# Reading a nanobody interface, one substitution at a time

We begin with a nanobody that sits across a patch of helix and loop on its target, a MIP18 family-like domain-containing protein from the TACK group of archaea. Every structure and outcome we discuss comes from prediction, and none from measurement.

Here is the target: MKNVEERVLAALKKVLDPELGVNVVDLGLLRGIEISEGPIIKIKMTLTTPGCPMGFFILGMAKKKVEEEVKEAKEVSVKLVLDPPWTPLDLTEEGRRILKERLNYDPVELYLKRYGPKKEG

And here is the starting binder: EVQLVESGGGLVQPGRSLTLSCAASGFTISDYATGWYRQAPGKQRELVAAIYRDDTIYADSVKGRFTISRDNAKNSIYLQMNSLRPEDTALYYCAASKSALGLGSYWGQGTQVTVSS

Here is the predicted structure of the unmutated complex.
């Protein structure tokens, strides 16, 4: 049982955004992993943009990958959780680095300019 | 102008097959994660199948019966639906998304599939 959560996390790190090439953990999409007897695996995930068709694709890929990597699971489910909403501050350092390279701008820096504390200047 | 246009829906008997088609215009479908979603009366819209590059995803309820495919030359995706059941009755939508950031998200208007005796 103690290795199931580690294997779930490792599986989720293999689930990439199809365009950006950043895994869902580094995108800051993972909100929780709950494992109960069976094992029954419940994964809570969020999305950067609610209502996006890619969101349903990402949730499906996460479920598929965990099922493939944790074959003893009796049940795997992924629940969408939108509170609190995602912001670029949810990115890991690696996610931020990859997105900066792929987007040609730093999403954290842009977010902080718009919504962050102002500097006197 | 960007459009996704579904076709191929209709009324069929249980156990029969249908092929849905979705033609994209105004963008290159292979640059997007694309797929099929469905909504039955009184239910929330759900993923049926999606494709991006070499990866495909299927809802558990359709695995082994439905097959998604993409034809880049025709800028289209398809859903082969075999062994249809009454619970497959729904409005089927084609959709495309560029990234988890929501960039370039598009939906078609839907095509009705009704499975009934």
């Amino acid at each position: 049982m103690k290795n199931v959560e580690e294997r779930v996390l490792a599986a989720l790190k293999k689930v990439l955004d199809p365009e950006l090439g950043v895994n869902v953990v580094d995108l800051g999409l993972l909100r929780g992993i709950e494992i109960s007897e069976g094992p029954i695996i419940k994964i809570k995930m969020t999305l950067t943009t609610p209502g996006c068709p890619m969101g349903f694709f990402i949730l499906g890929m996460a479920k598929k990958k965990v099922e493939e990597e944790v074959k003893e699971a009796k049940e795997v489910s992924v629940k969408l959780v939108l509170d609190p909403p995602w912001t670029p501050l949810d990115l890991t350092e690696e996610g931020r680095r990859i997105l900066k390279e792929r987007l040609n701008y730093d999403p954290v820096e842009l977010y902080l300019k718009r919504y962050g504390p102002k500097k006197e200047g | 102008e960007v459009q996704l246009v579904e076709s191929g829906g209709g009324l069929v008997q249980p156990g029969r097959s249908l092929t849905l088609s979705c033609a994209a215009s105004g963008f290159t479908i292979s640059d997007y994660a694309t797929g099929w979603y469905r909504q039955a009366p009184g239910k929330q819209r759900e993923l049926v199948a999606a494709i991006y590059r070499d990866d495909t995803i299927y809802a558990d309820s359709v695995k082994g019966r439905f097959t998604i495919s993409r034809d880049n030359a025709k800028n289209s995706i398809y859903l082969q639906m075999n062994s249809l059941r009454p619970e497959d009755t729904a409005l089927y939508y084609c959709a495309a998304s560029k990234s988890a950031l929501g960039l370039g998200s598009y939906w078609g208007q839907g095509t009705q599939v009704t499975v009934s005796s």

Numbering runs sequentially along each chain and follows no antibody scheme. Look first at the target's hydrophobic cluster of P53, M54, F56 and F57. The binder gathers A33 from CDR1, A50, Y52 and I57 from CDR2, A95 and S97 from CDR3, and framework Y37 around it. Further along CDR3, residues 98 to 101 reach the target loops carrying D17, E19, L20 and T48. Off to one side, binder D60 and K63 form salt bridges with target K63 and E67, respectively.

We compare each variant with the incumbent, meaning the best design so far.

## 1. A100P

If A100P is applied to the binder, binding is predicted to go down. The alanine's backbone hydrogen bonds to target D17 and T48, whereas the proline variant cannot be placed on the target with confidence. Proline has no amide hydrogen and restricts the backbone, either of which could upset this part of CDR3. We keep the alanine.

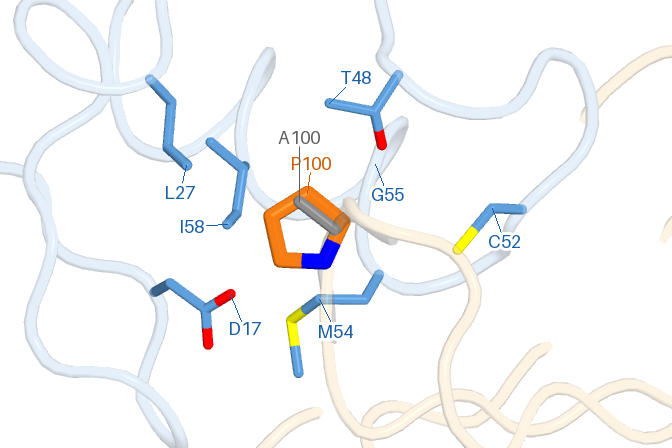
A100P is shown with the old side chain in gray, the new one in orange, and target residues including D17 and T48 in blue. These views use one predicted model apiece and draw its polar contacts as dashes; some don't hold up in repeat predictions, and the text doesn't count them.

## 2. S97W

Here's the takeaway for S97W: predicted binding holds steady. This CDR3 serine lies against target P53 and M54, and tryptophan lies against C52 and P53. Its neighbors adjust, with binder Y37 moving its hydrogen bond from the backbone of target P53 to G51 and leaving F56. The large ring seems to trade contacts without a net benefit, so serine stays.

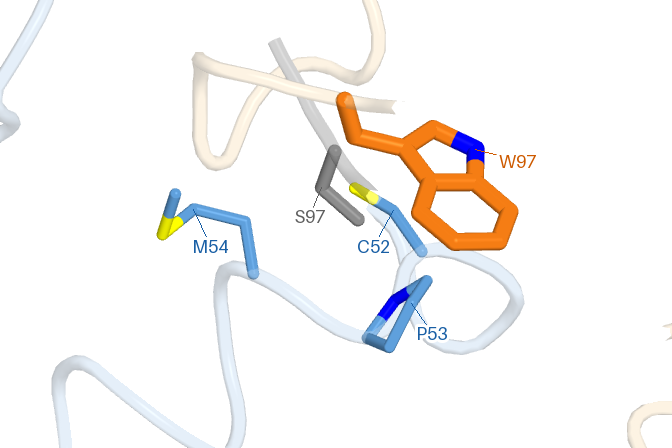
S97W is drawn beside target C52, P53 and M54.

## 3. Y52T

Modelling Y52T against the target places it about level with the incumbent. The CDR2 tyrosine touches target P18 and F57 and hydrogen bonds to the P18 backbone, while threonine makes no consistent contact. Losing all that costs little, which suggests these interactions matter less than they appear to. The incumbent stands.

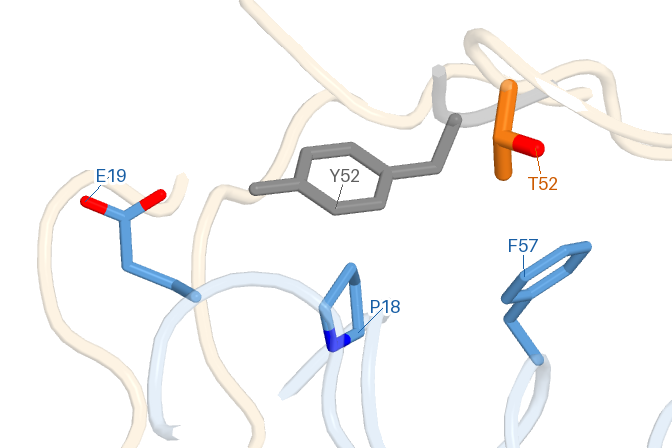
Y52T appears with target P18, E19 and F57.

## 4. I51S

With I51S, binding is expected to stay about level with the incumbent. Both isoleucine and serine only graze target F57 from this CDR2 position, so the side chain probably contributes little to the interface. Binder L47 picks up a contact with target F56, to no clear advantage, and we leave the substitution behind.

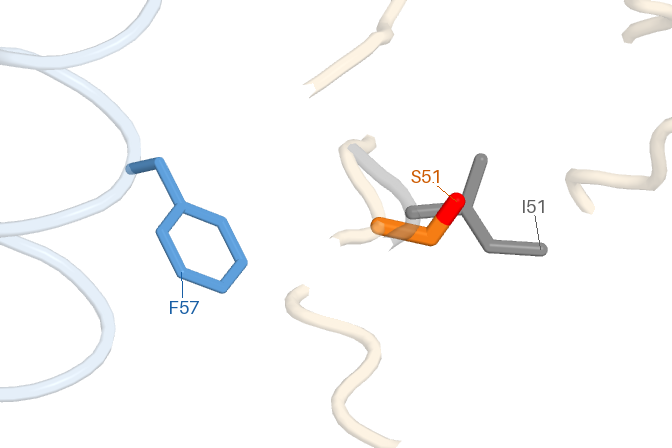
I51S is shown near target F57, with the old binder laid onto the new pose.

## 5. A95M

If we apply A95M, computed binding stays flat. At the base of CDR3, alanine rests on target P53, and methionine reaches C52 as well. Meanwhile binder Y37 shifts toward target G51, giving up its P53 hydrogen bond and its F56 contact. Extra bulk again seems to be absorbed by rearrangement, and we retain alanine.

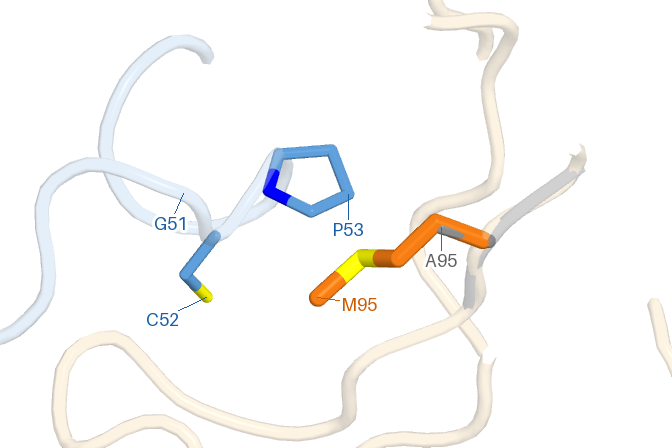
A95M is shown with target G51, C52 and P53, the old binder overlaid on the new pose.

## 6. S99I

The takeaway for S99I is that predicted binding deteriorates. The CDR3 serine sits against target E19 and L20, and with isoleucine no reliable bound arrangement emerges. You might expect a hydrophobic side chain to suit that leucine. A plausible difficulty is that isoleucine brings branched bulk beside the glutamate and offers it no hydrogen bond. We discard this variant.

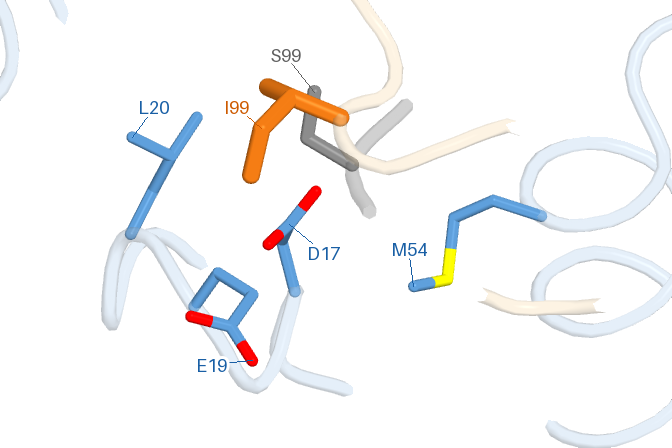
S99I is drawn among target D17, E19, L20 and M54.

## 7. A50Y

The calculation places A50Y below the incumbent. This CDR2 alanine lies directly against target F57, and the tyrosine variant has no convincing docked position. We therefore have no new contacts to read, but the larger ring may well claim space that the phenylalanine needs. Alanine remains.

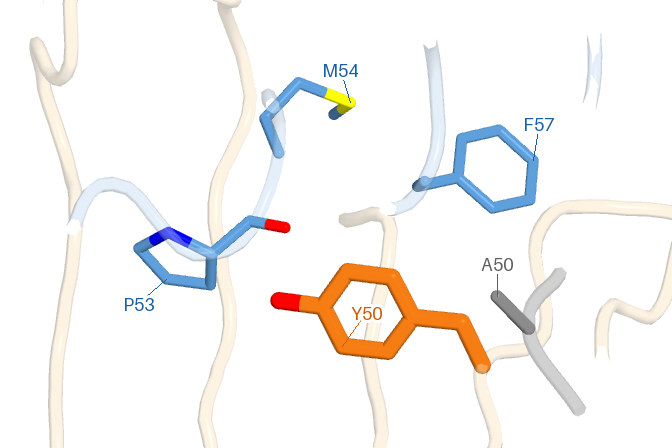
A50Y appears alongside target P53, M54 and F57.

## 8. S99N

Once S99N is in place, binding is expected to increase greatly relative to the incumbent. Asparagine keeps the serine's contacts with target E19 and L20 and adds a hydrogen bond to E19. Its amide reaches further than a serine hydroxyl and can donate to a carboxylate, which isoleucine cannot. That would account for all three residues we have seen here.

The wider interface shifts too. Binder A33 gains target P53, and binder Y37 moves its hydrogen bond to the backbone of target C52. Binder D55 and I57 lose touch with target M61 and G60, respectively. We carry S99N forward as the new incumbent.

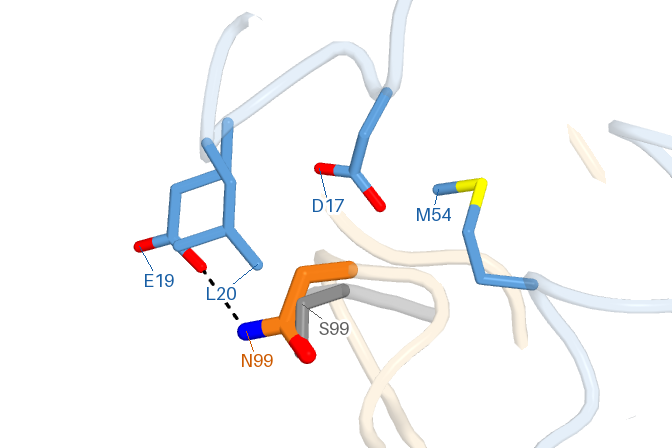
S99N is shown with target D17, E19, L20 and M54.

## 9. D55R

If D55R is added, binding is predicted to go up. In the incumbent, this CDR2 aspartate lies against target F57, and arginine does the same, so the contacts alone do not explain the gain. Perhaps a long, positively charged side chain suits an aromatic ring better than a carboxylate does. The incumbent becomes S99N+D55R.

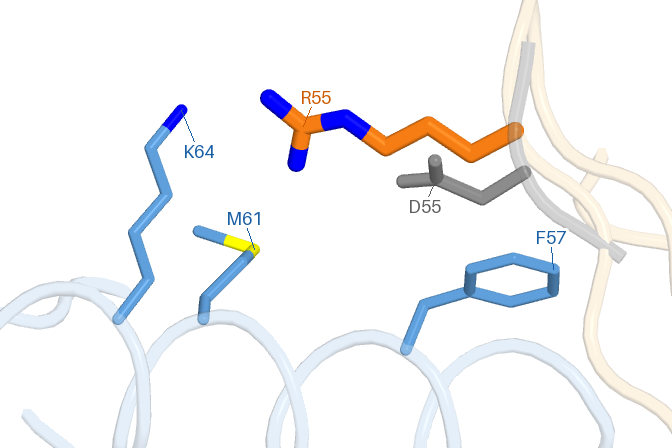
D55R is drawn with target F57, M61 and K64.

## 10. S97D

Here's the takeaway for S97D: modelled binding deteriorates. By now the serine touches target C52 and hydrogen bonds to the backbone of M54. Aspartate keeps both interactions and adds packing against P53 and M54. Since bulky tryptophan was tolerated earlier, the likelier problem is the cost of burying a charge against a nonpolar surface. We stay with serine.

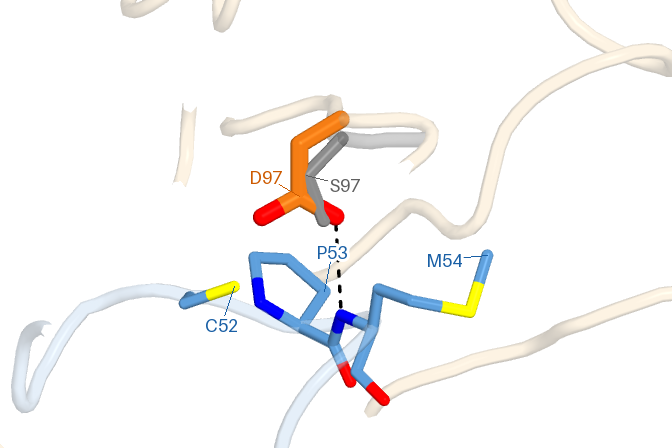
S97D appears next to target C52, P53 and M54.

## 11. S105A

Modelling places S105A above the incumbent. This CDR3 serine touched target P53 in the starting design, but at this stage neither it nor the alanine has a persistent target partner. The contacts leave the gain unexplained, although an effect on the loop's shape is possible. We carry forward S99N+D55R+S105A.

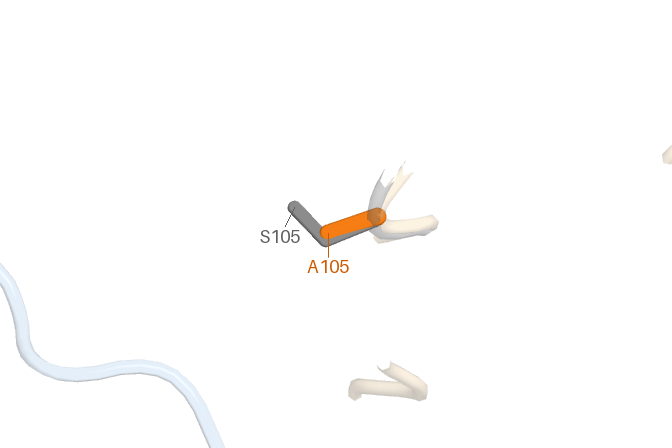
S105A is shown with no target residue close enough to be drawn.

## 12. A33D

With A33D, binding is expected to fall sharply relative to the incumbent. The CDR1 alanine nestles among target P53, M54 and F57, and with aspartate the prediction no longer settles on a trustworthy complex. A carboxylate here would presumably shed its water and find little polar compensation. Alanine keeps its place.

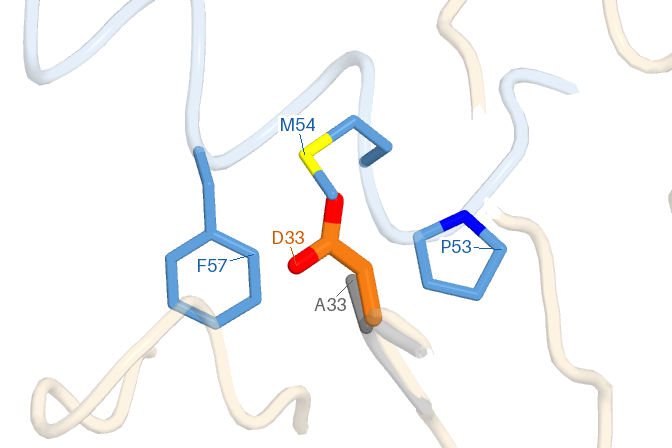
The A33D variant is laid onto the earlier design's pose, beside target P53, M54 and F57.

## 13. A96H

If we apply A96H, predicted binding drops a long way. Both alanine and histidine merely brush target P53, so the direct contact tells us little. Elsewhere in CDR3, binder A95, A100 and L103 lose their packing against target P53, I58 and L20, respectively, although new hydrogen bonds form to target P50 and T48. Histidine may be distorting the loop from its base. The incumbent is unchanged.

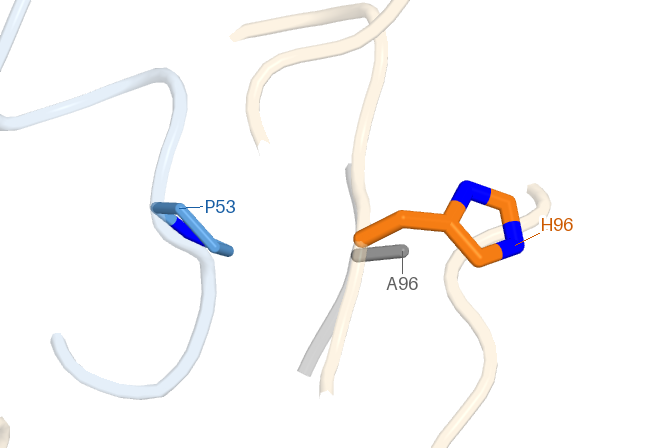
A96H is drawn near target P53.

## 14. T56I

The takeaway for T56I is that computed binding holds steady. In the current pose, this CDR2 threonine only skims target F57, and isoleucine does no more. A greasier side chain apparently has little to work with here, so we keep threonine.

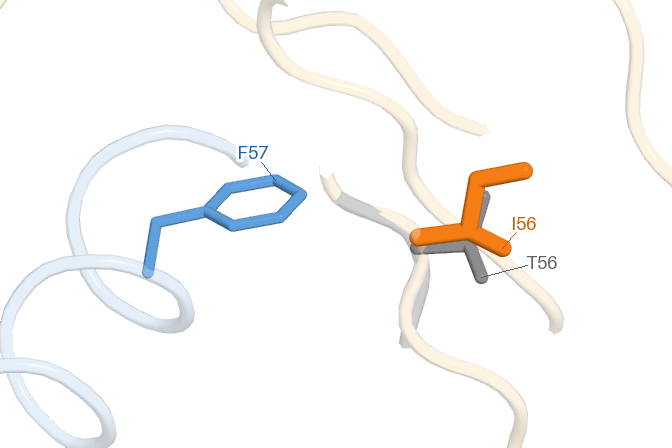
T56I appears with target F57.

## 15. A100P

Modelling A100P on the present incumbent places it far below that design. This time we have contacts to inspect. Proline keeps the alanine's packing with target I58, adds packing with D17 and L27, and makes a backbone hydrogen bond to T48. However, the backbone hydrogen bond to D17 disappears, and binder L101, L103 and W107 lose target L27, L20 and P50, respectively.

Both proline results fit the idea that this position needs a backbone amide hydrogen to offer target D17. We keep alanine again.

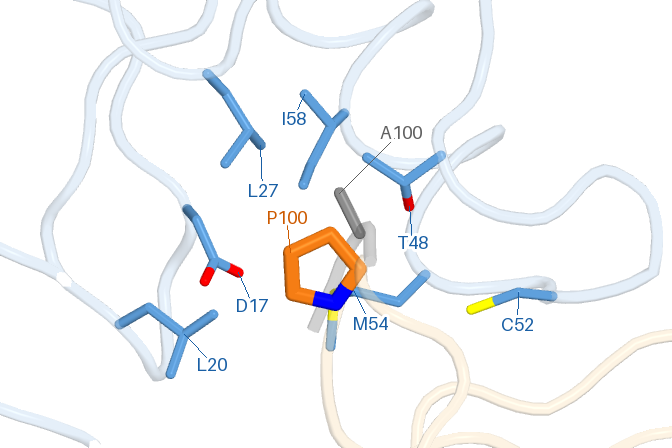
A100P is shown among target residues including D17, L27, T48 and I58.

## 16. Y52H

Once Y52H is introduced, binding is expected to stay roughly level with the incumbent. The tyrosine now rests on target M54 and F57, and histidine's smaller ring meets the same pair. Together with the earlier threonine result, this suggests a tolerant position. With no clear gain, tyrosine stays.

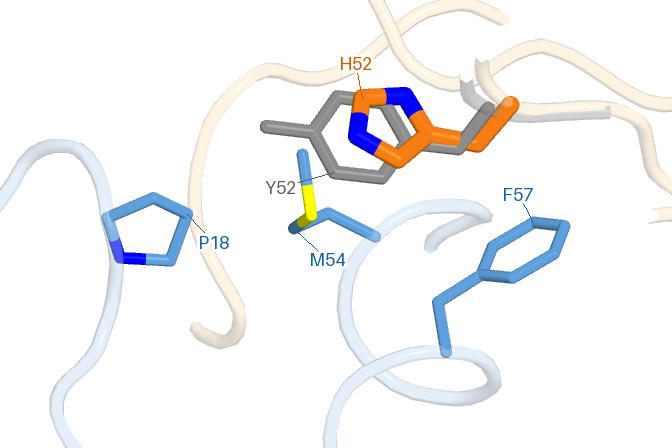
Y52H is drawn beside target P18, M54 and F57.

## 17. N99S

If N99S is applied to the binder, binding is predicted to go down steeply. Serine still touches target L20, but the hydrogen bond to E19 is gone. This reversal shows that asparagine still matters in the predictions with D55R and S105A present, and it strengthens the inference that the E19 bond is the reason. We keep asparagine.

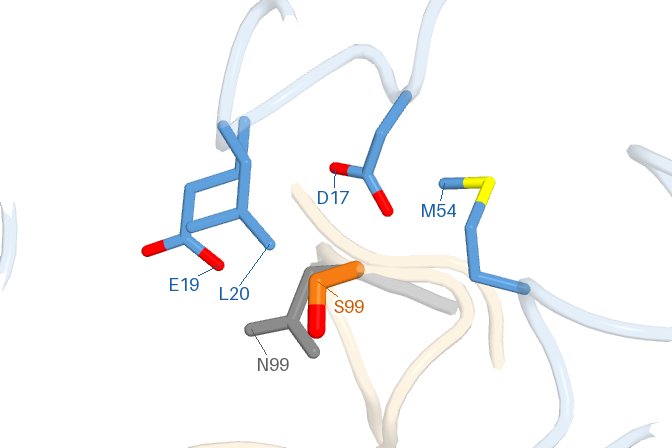
N99S appears with target D17, E19, L20 and M54.

## The resulting design and what the target wants

The best design overall is D55R+S99N+S105A. It is predicted to bind far better than the starting nanobody, and its interface is modelled with confidence.

Here is its sequence: EVQLVESGGGLVQPGRSLTLSCAASGFTISDYATGWYRQAPGKQRELVAAIYRDRTIYADSVKGRFTISRDNAKNSIYLQMNSLRPEDTALYYCAASKNALGLGAYWGQGTQVTVSS

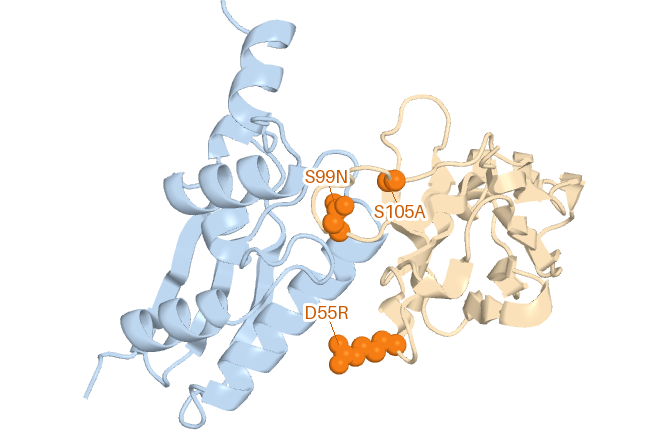
The whole final complex is shown with the target in pale blue, the binder in pale orange, and the side chains of D55R+S99N+S105A as orange spheres.

So what does this target want? First, the predictions favor a close, uncharged fit around target P53, M54 and F57. That means small side chains at binder positions 33 and 50 and a neutral one at 97. Binder Y37, L47 and I57 add to the packing around this cluster, although no variant tests them. At position 55, also against target F57, arginine is favored over aspartate.

Second, they favor hydrogen bond donors facing the target's acidic loop: asparagine at binder position 99 for target E19, and an available backbone amide at 100 for target D17. Next door, binder L101 and L103 cover target L20. Alanine is preferred over histidine at 96 and over serine at 105, even though these positions make little or no contact.

Binder positions 51, 52, 56 and 95 accept the substitutions tried without clear benefit. What the predictions advise against is aspartate at 33 or 97, a bulky ring at 50 or 96, proline at 100, and any retreat from asparagine to serine or isoleucine at 99.